# Mutating a minibinder against a pentapeptide repeat protein

The target is a pentapeptide repeat-containing protein from Nitrososphaerota.

Target sequence: MTEKSAWLNLLMESKINQFNEWRMANISVKIDLSGMDFSGKNLSNAYLNAIKCIGANLSNCNLSKTNFAQSEITDSNFENADLTDAILIYGNLKNSKFMNSNLTRTNFMWSDLRNCDLRGSKFDRTVFVEAKLQNAKLDPLDKESGYLKFAKLE

Starting binder: GLREAFRKKVREILSNPEVQKAIRKNGNVSFYVSLYMSEALNAVLAEVDDEDSVRELAGIKEELKDEFAELVREIIR

Here is the predicted structure of the unmutated complex.
């Protein structure tokens, strides 16, 4: 069993406290979740900062309070995901799908959300300061709401 | 202002003996920027209603990173 298989199994089995403990003891190990299918998993509270996670399926996941700061998460699927209180500061999220996700108190400060699909999402105290939103798909009413304060809409 | 609140939150996080022990053991400043600096920023921005203050803080991104990184390096030394 490789080291990758061991920590990956902790994530796949939703043993998040054990994964976080392992990660804090192994911070030099590069985490790459690209192309992986986590659909429906509970990854709440995971330390997934500074990772590679390109083209991953995170649909229907519980990602509440997950730290994704400074992560490469382009072309990924967050449809129907719970991102309540998640940290995506500095995230590269280009071309990702967030349709019908819960973005309550989700922090996208300095993130790149260009070409994302955000339609149907819940925006409540969602932080978009200095986020790039060019060509992002938004419901018309959300474009007019104060929930997108501080965003760069172009 | 929010910059002072950020510094206060950073000192709070970095004063934890277990956090300091982990930092001294591992020494990777970049990792702690991504984990703890983001936590501090997120905490400070919670329930903020003042656009000018938020934009001011966001406008000094590199200064905030440098300040945080220096505090981490002091722990490593």
């Amino acid at each position: 069993m490789t080291e990758k298989s061991a920590w990956l199994n902790l994530l796949m089995e939703s043993k998040i406290n054990q994964f976080n403990e392992w990660r804090m003891a192994n911070i030099s190990v590069k985490i790459d979740l690209s192309g992986m299918d986590f659909s429906g998993k509970n990854l709440s509270n995971a330390y997934l900062n500074a990772i590679k996670c390109i083209g991953a399926n995170l649909s229907n996941c519980n990602l509440s309070k997950t730290n994704f700061a400074q992560s490469e998460i382009t072309d990924s699927n967050f449809e129907n995901a719970d991102l309540t209180d998640a940290i995506l500061i500095y995230g590269n999220l280009k071309n990702s799908k967030f349709m019908n996700s819960n973005l309550t108190r989700t922090n996208f400060m300095w993130s790149d959300l260009r070409n994302c699909d955000l339609r149907g999402s819940k925006f409540d105290r969602t932080v978009f300061v200095e986020a790039k939103l060019q060509n992002a798909k938004l419901d018309p009413l959300d474009k007019e709401s104060g929930y997108l304060k501080f965003a760069k809409l172009e | 202002g929010l910059r002072e609140a950020f510094r206060k939150k950073v000192r709070e996080i970095l004063s934890n003996p277990e956090v300091q022990k982990a930092i001294r053991k591992n020494g990777n400043v970049s990792f702690y920027v991504s984990l703890y600096m983001s936590e501090a920023l997120n905490a400070v921005l919670a329930e903020v209603d003042d656009e000018d203050s938020v934009r001011e803080l966001a406008g000094i991104k590199e200064e905030l990173k440098d300040e945080f990184a220096e505090l981490v390096r002091e722990i490593i030394r």

All structures and binding changes described here were predicted by computer, not measured.

## Glu39 to Ile

Mutating Glu39 to Ile in the binder's third helix sharply decreased predicted affinity. The glutamate had only grazed the target's Ile87. Isoleucine settled against the target's Tyr47, but binder Ser34 lost its hold on the target's Asn49 and Gln70, suggesting that the new hydrophobic contact came at the price of a shifted helix.

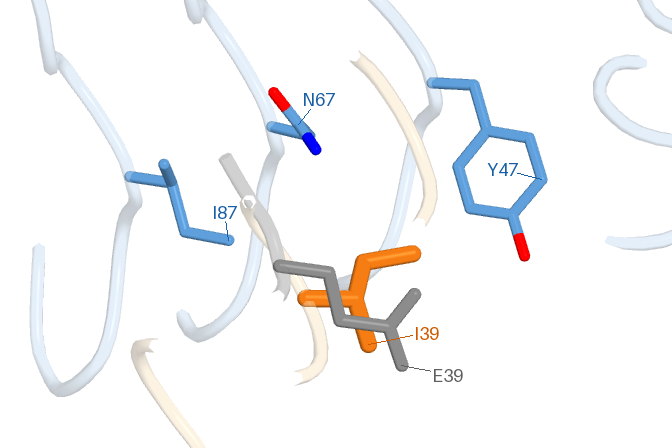
Glu39 to Ile, with the old side chain in gray, the new one in orange and the target's Tyr47, Asn67 and Ile87 in blue. These views use one predicted model apiece and draw its polar contacts as dashes; the text follows the consensus of the predictions, so the two can differ.

## Leu64 to His

Leu64 to His, in the fourth helix, scored far below the parent sequence. Leucine had brushed the target's Trp110, while histidine made no stable contact. So small a loss hardly explains the result, though a polar ring may have disturbed the binder's own packing.

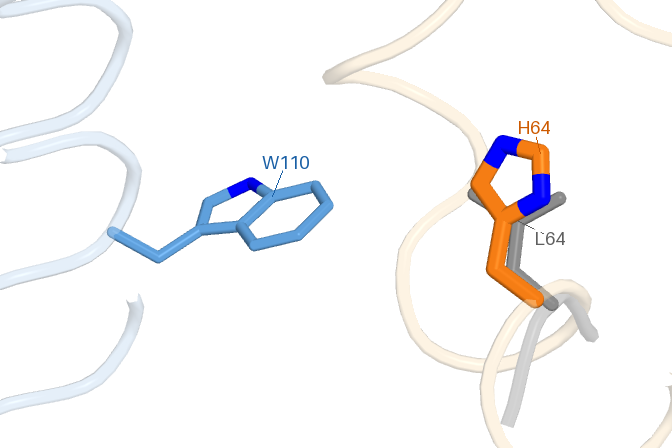
Leu64 to His beside the target's Trp110.

## Asn28 to Trp and Lys61 to Met

Together, Asn28 to Trp and Lys61 to Met were expected to hurt binding. The loop tryptophan found no partner beyond the target's Ile27, which asparagine already touched. Methionine kept lysine's contact with the target's Trp110 but gave up Tyr90. Either mutation could have been responsible.

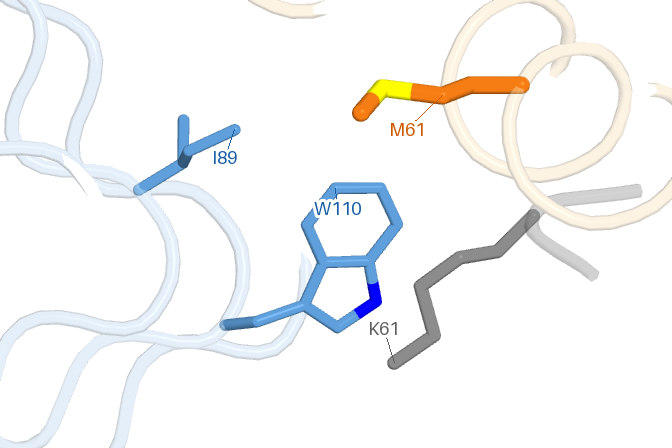
Lys61 to Met near the target's Ile89 and Trp110, with the old binder laid onto the new pose.

## Ser34 to Trp and Leu41 to Phe

Predicted affinity fell steeply with Ser34 to Trp and Leu41 to Phe. Tryptophan reached the target's Tyr90 and still touched Gln70, but lacked serine's hydrogen bond to Asn49. Phenylalanine met the target's Trp110, as leucine had. Binder Ala58 lost its backbone hydrogen bond to Trp110, so the added bulk may have unseated the neighboring helix.

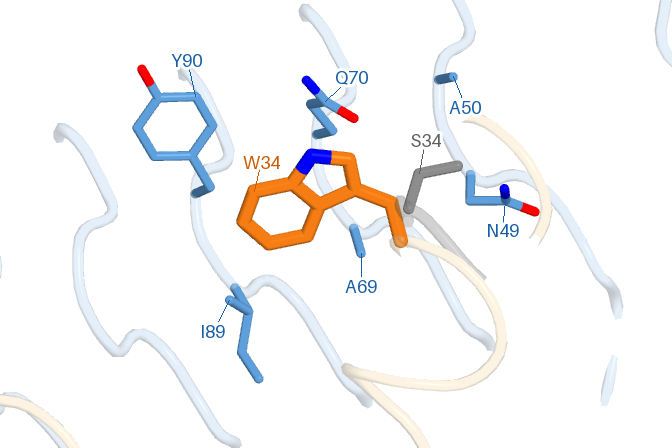
Ser34 to Trp among the target's Asn49, Gln70 and Tyr90.

## Leu35 to Ile and Glu39 to Ile

The design combining Leu35 to Ile and Glu39 to Ile was predicted to be strongly deleterious. Ile35 retained leucine's target partners, Met24, Tyr47 and Asn49. Ile39 again leaned on Tyr47, and binder Ser34 again came away from its partners. Since Ile39 alone had done similar damage, this revealed little about Ile35.

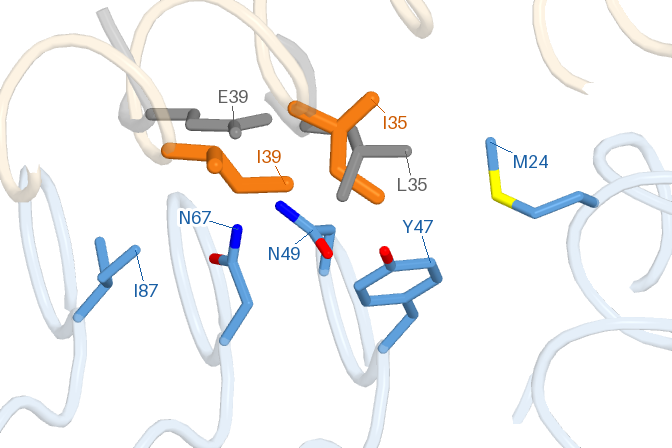
Leu35 to Ile and Glu39 to Ile near the target's Met24, Tyr47, Asn49 and Ile87.

## Ser34 to Asp and Leu35 to Phe

Ser34 to Asp with Leu35 to Phe scored below the parent sequence. Aspartate stayed against the target's Gln70 but lost the hydrogen bond to Asn49. Phenylalanine added the target's Asn67 to leucine's contacts. The wider coverage apparently did not make up for a poorer fit at one or both positions.

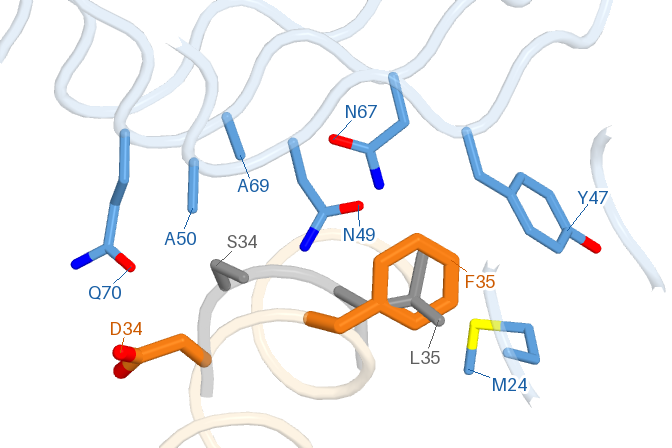
Ser34 to Asp and Leu35 to Phe facing the target's Tyr47, Asn49, Asn67 and Gln70.

## Glu51 to Val

Glu51 to Val, in the fourth helix, was predicted to be neutral. Valine kept the contact with the target's Phe150 and added Lys149, which also formed a salt bridge with binder Asp52. The position seemed to accept either a charged or a hydrophobic side chain, but the mutation was not kept.

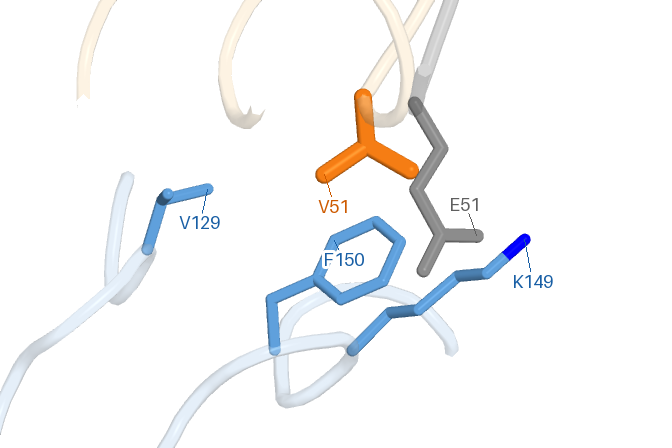
Glu51 to Val beside the target's Val129, Lys149 and Phe150.

## Tyr36 to Val

Changing Tyr36 to Val was expected to hurt considerably. Tyrosine had only skimmed the target's Met24, and valine had no steady partner. Binder Phe31 also lost Met24, and Ser34 lost the target's Asn49. The ring may have supported this stretch of helix, a job poorly suited to small, beta-branched valine.

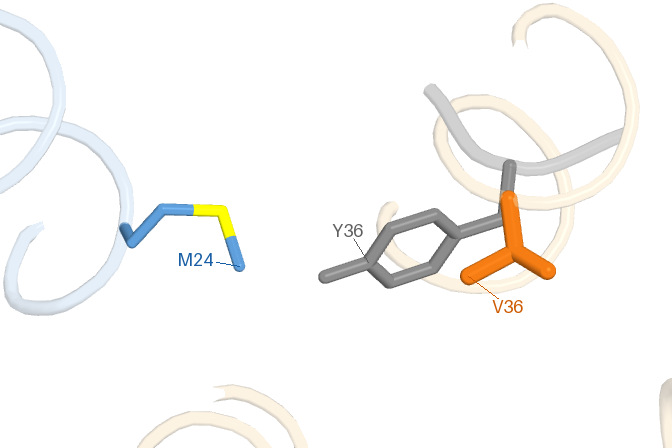
Tyr36 to Val near the target's Met24.

## Leu35 to Phe and Arg55 to Tyr

Pairing Leu35 to Phe with Arg55 to Tyr decreased predicted affinity. Phenylalanine gained the target's Asn67 but lost Met24. Tyrosine spread across the target's Val129, Glu130 and Phe150, where arginine had touched only Phe150, yet that broader footprint did not translate into a better design.

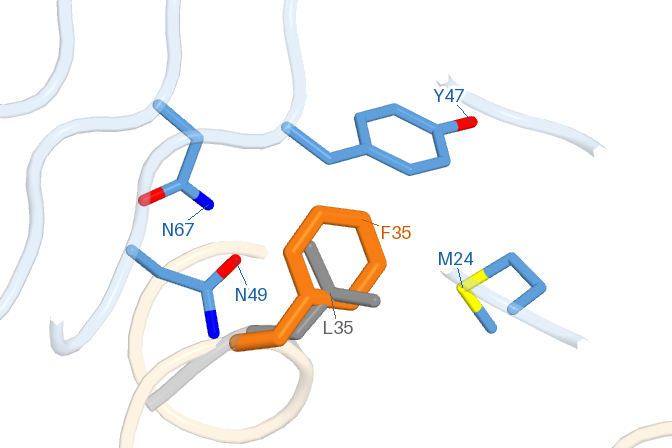
Leu35 to Phe with the target's Met24, Tyr47, Asn49 and Asn67.

## Tyr36 to Asn and Leu41 to Lys

With Tyr36 to Asn and Leu41 to Lys, the design scored far below the parent sequence. No reliable binding arrangement emerged, so there were no new contacts to interpret. Losing the tyrosine ring could have been costly, as could placing a charge where leucine had rested on the target's Trp110.

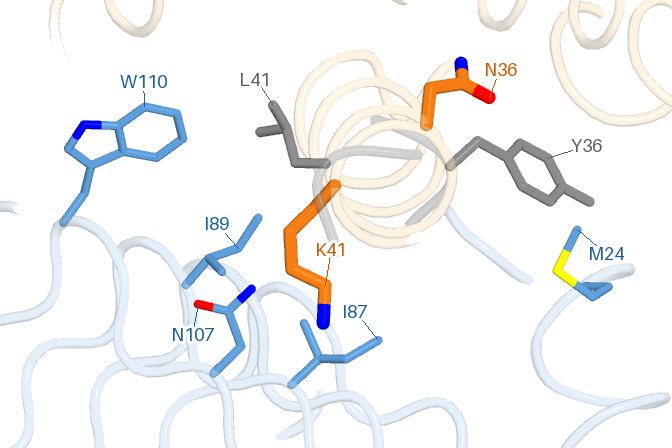
Tyr36 to Asn and Leu41 to Lys with the target's Met24, Ile89 and Trp110.

## Leu35 to Phe

On its own, Leu35 to Phe was predicted to be deleterious. The ring kept the target's Tyr47 and Asn49 and traded Met24 for Asn67. All designs containing Phe35 had scored lower, including one that preserved the Met24 contact, so leucine's smaller, more flexible shape probably suited the site better.

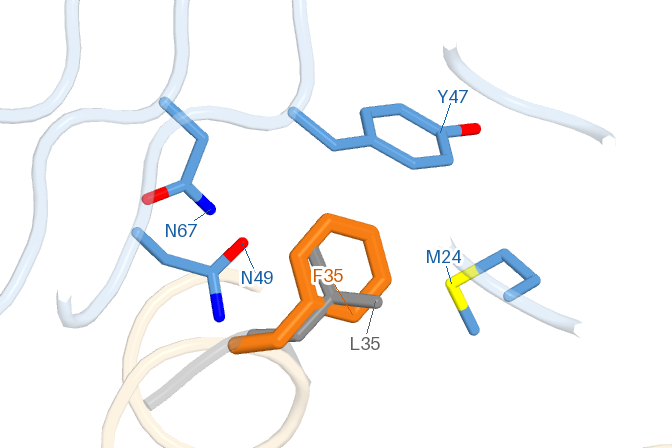
Leu35 to Phe against the target's Met24, Tyr47, Asn49 and Asn67.

## Leu35 to Met and Met37 to Val

Leu35 to Met plus Met37 to Val brought a large decrease in predicted affinity. Leucine had been well surrounded, whereas Met37 had just brushed the target's Tyr90. The mutant could not be placed on the target with confidence, leaving the cause unresolved.

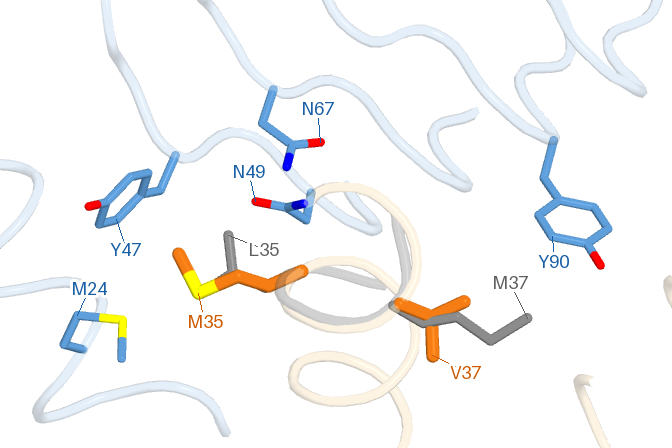
Leu35 to Met and Met37 to Val with the target's Met24, Tyr47, Asn49 and Tyr90.

## Asn26 to Asp

Asn26 to Asp, in the loop before the third helix, increased predicted affinity. Aspartate still touched the target's Ile27 but, lacking asparagine's amide donor, lost the hydrogen bond to the backbone of Met24. The contacts therefore did not explain the gain. This design became the parent sequence.

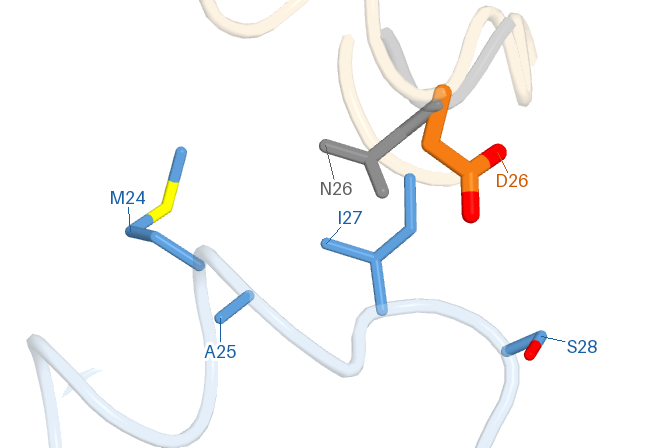
Asn26 to Asp beside the target's Met24, Ala25, Ile27 and Ser28.

## Val33 to Phe

Val33 to Phe scored below the new parent sequence. Valine had hardly reached the target's Gln70, while phenylalanine lay against both Gln70 and Tyr90. Farther away, binder Val54 lost the target's Phe150, hinting that accommodating the ring moved the binder.

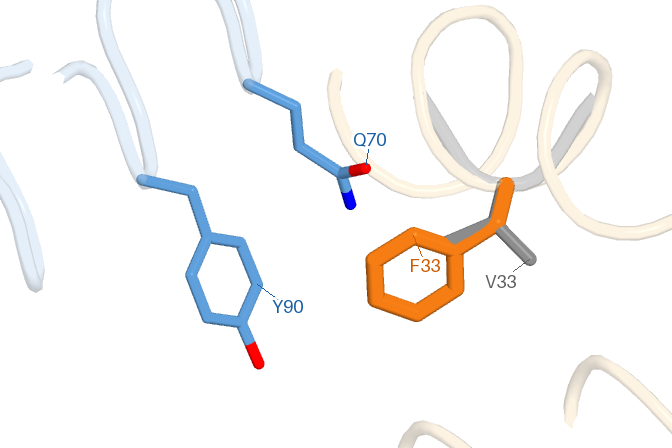
Val33 to Phe near the target's Gln70 and Tyr90.

## Ser34 to Asn

Ser34 to Asn was expected to hurt badly. Asparagine kept a hydrogen bond to the target's Asn49 and added one to Gln70, but no longer nestled against Asn49. Every larger residue tried here had appeared in a lower-scoring design, suggesting that serine's small size mattered beyond its hydrogen bond.

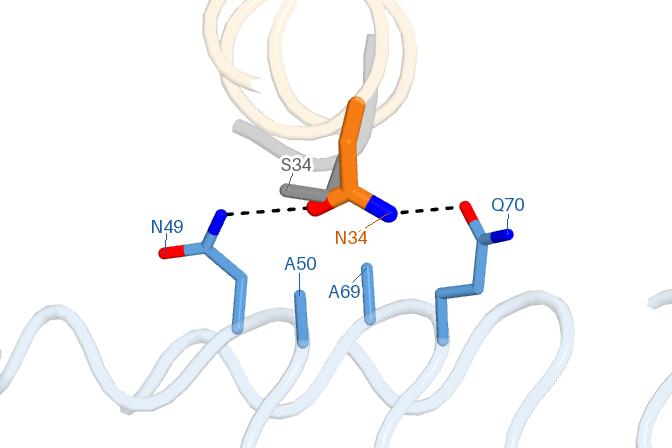
Ser34 to Asn among the target's Asn49, Ala50, Ala69 and Gln70.

## Arg55 to Glu and Lys61 to Phe

Arg55 to Glu with Lys61 to Phe left predicted affinity about the same, and the pair was not kept. Glutamate added a contact with the target's Val129 but sat near the like-charged Glu130. Phenylalanine retained the target's Trp110 and exchanged Tyr90 for Ile89. Repulsion may have canceled a hydrophobic gain, although the effects could not be separated.

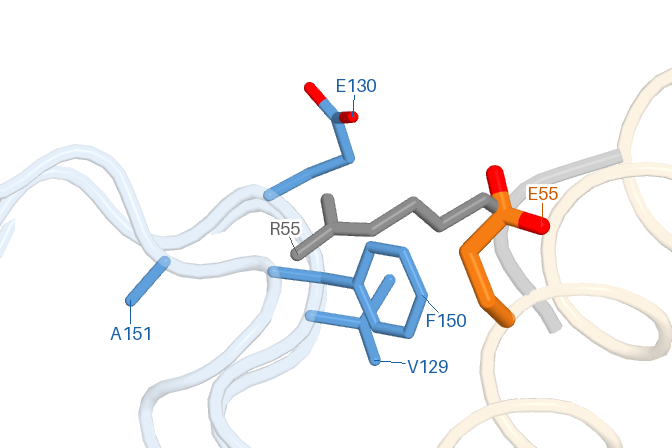
Arg55 to Glu near the target's Val129, Glu130 and Phe150.

## Val33 to Phe and Lys61 to Phe

Combining Val33 to Phe and Lys61 to Phe was predicted to be beneficial, and both were kept. Phe33 rested on the target's Gln70. Phe61 held lysine's partners, Tyr90 and Trp110, and added Ile89, which binder Leu41 now touched in place of Trp110. Because Phe33 alone had scored lower, the gain pointed to Phe61 suiting this hydrophobic patch, at least alongside Phe33. Phe61 was never tried alone.

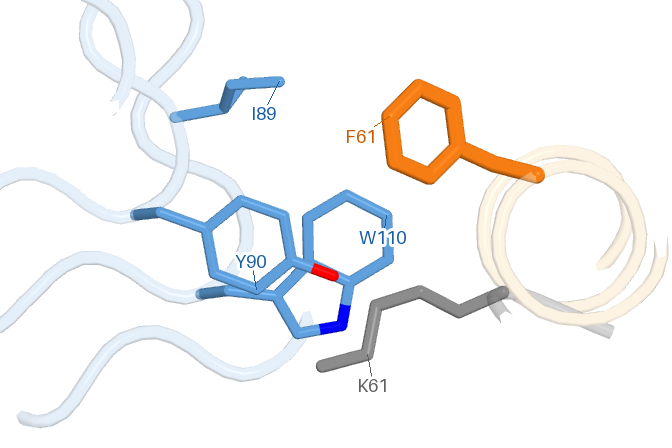
Lys61 to Phe against the target's Ile89, Tyr90 and Trp110, with the old binder laid onto the new pose.

## The resulting binder

The best design carried Asn26 to Asp, Val33 to Phe and Lys61 to Phe. It scored far above the starting binder, with a confidently predicted interface.

Final sequence: GLREAFRKKVREILSNPEVQKAIRKDGNVSFYFSLYMSEALNAVLAEVDDEDSVRELAGIFEELKDEFAELVREIIR

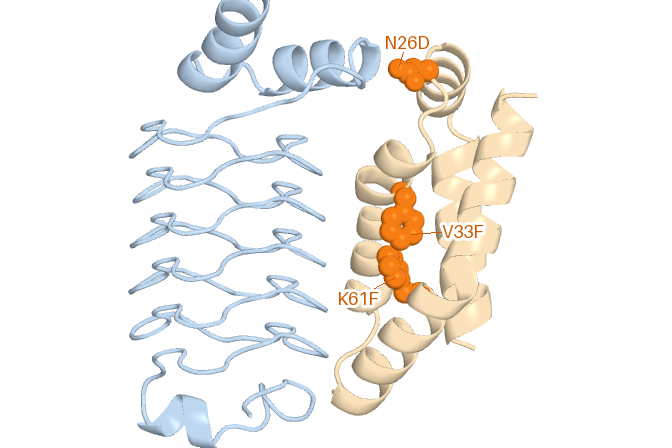
The final complex, with the target in pale blue, the binder in pale orange and the changed side chains as orange spheres.

## What this target wants from a binder

The predictions favored a closely fitted third helix. Binder Phe31 and Tyr32 covered the target's Met24 and Ile27, while Leu35 fitted among Met24, Tyr47 and Asn49. Small, polar Ser34 and Ser38 hydrogen-bonded to the target's Asn49 and Asn67, and binder Asn42 did so to Asn107. In the preceding loop, Asp26 was preferred to asparagine.

The target's Ile89, Tyr90, Met109 and Trp110 offered a largely hydrophobic surface, met by binder Leu41, Leu45, Ala58 and Phe61, the last favored together with Phe33. Nearby, binder Asp52 and Arg55 formed salt bridges with the target's Lys149 and Glu130, though mutations at 51 and 55 suggested some tolerance in this region.

The predictions argued against enlarging binder Ser34, putting phenylalanine at 35 or isoleucine at 39, and adding Phe33 alone. They also favored keeping Tyr36 and Leu64, which made little target contact in the starting design but were predicted to be costly to replace.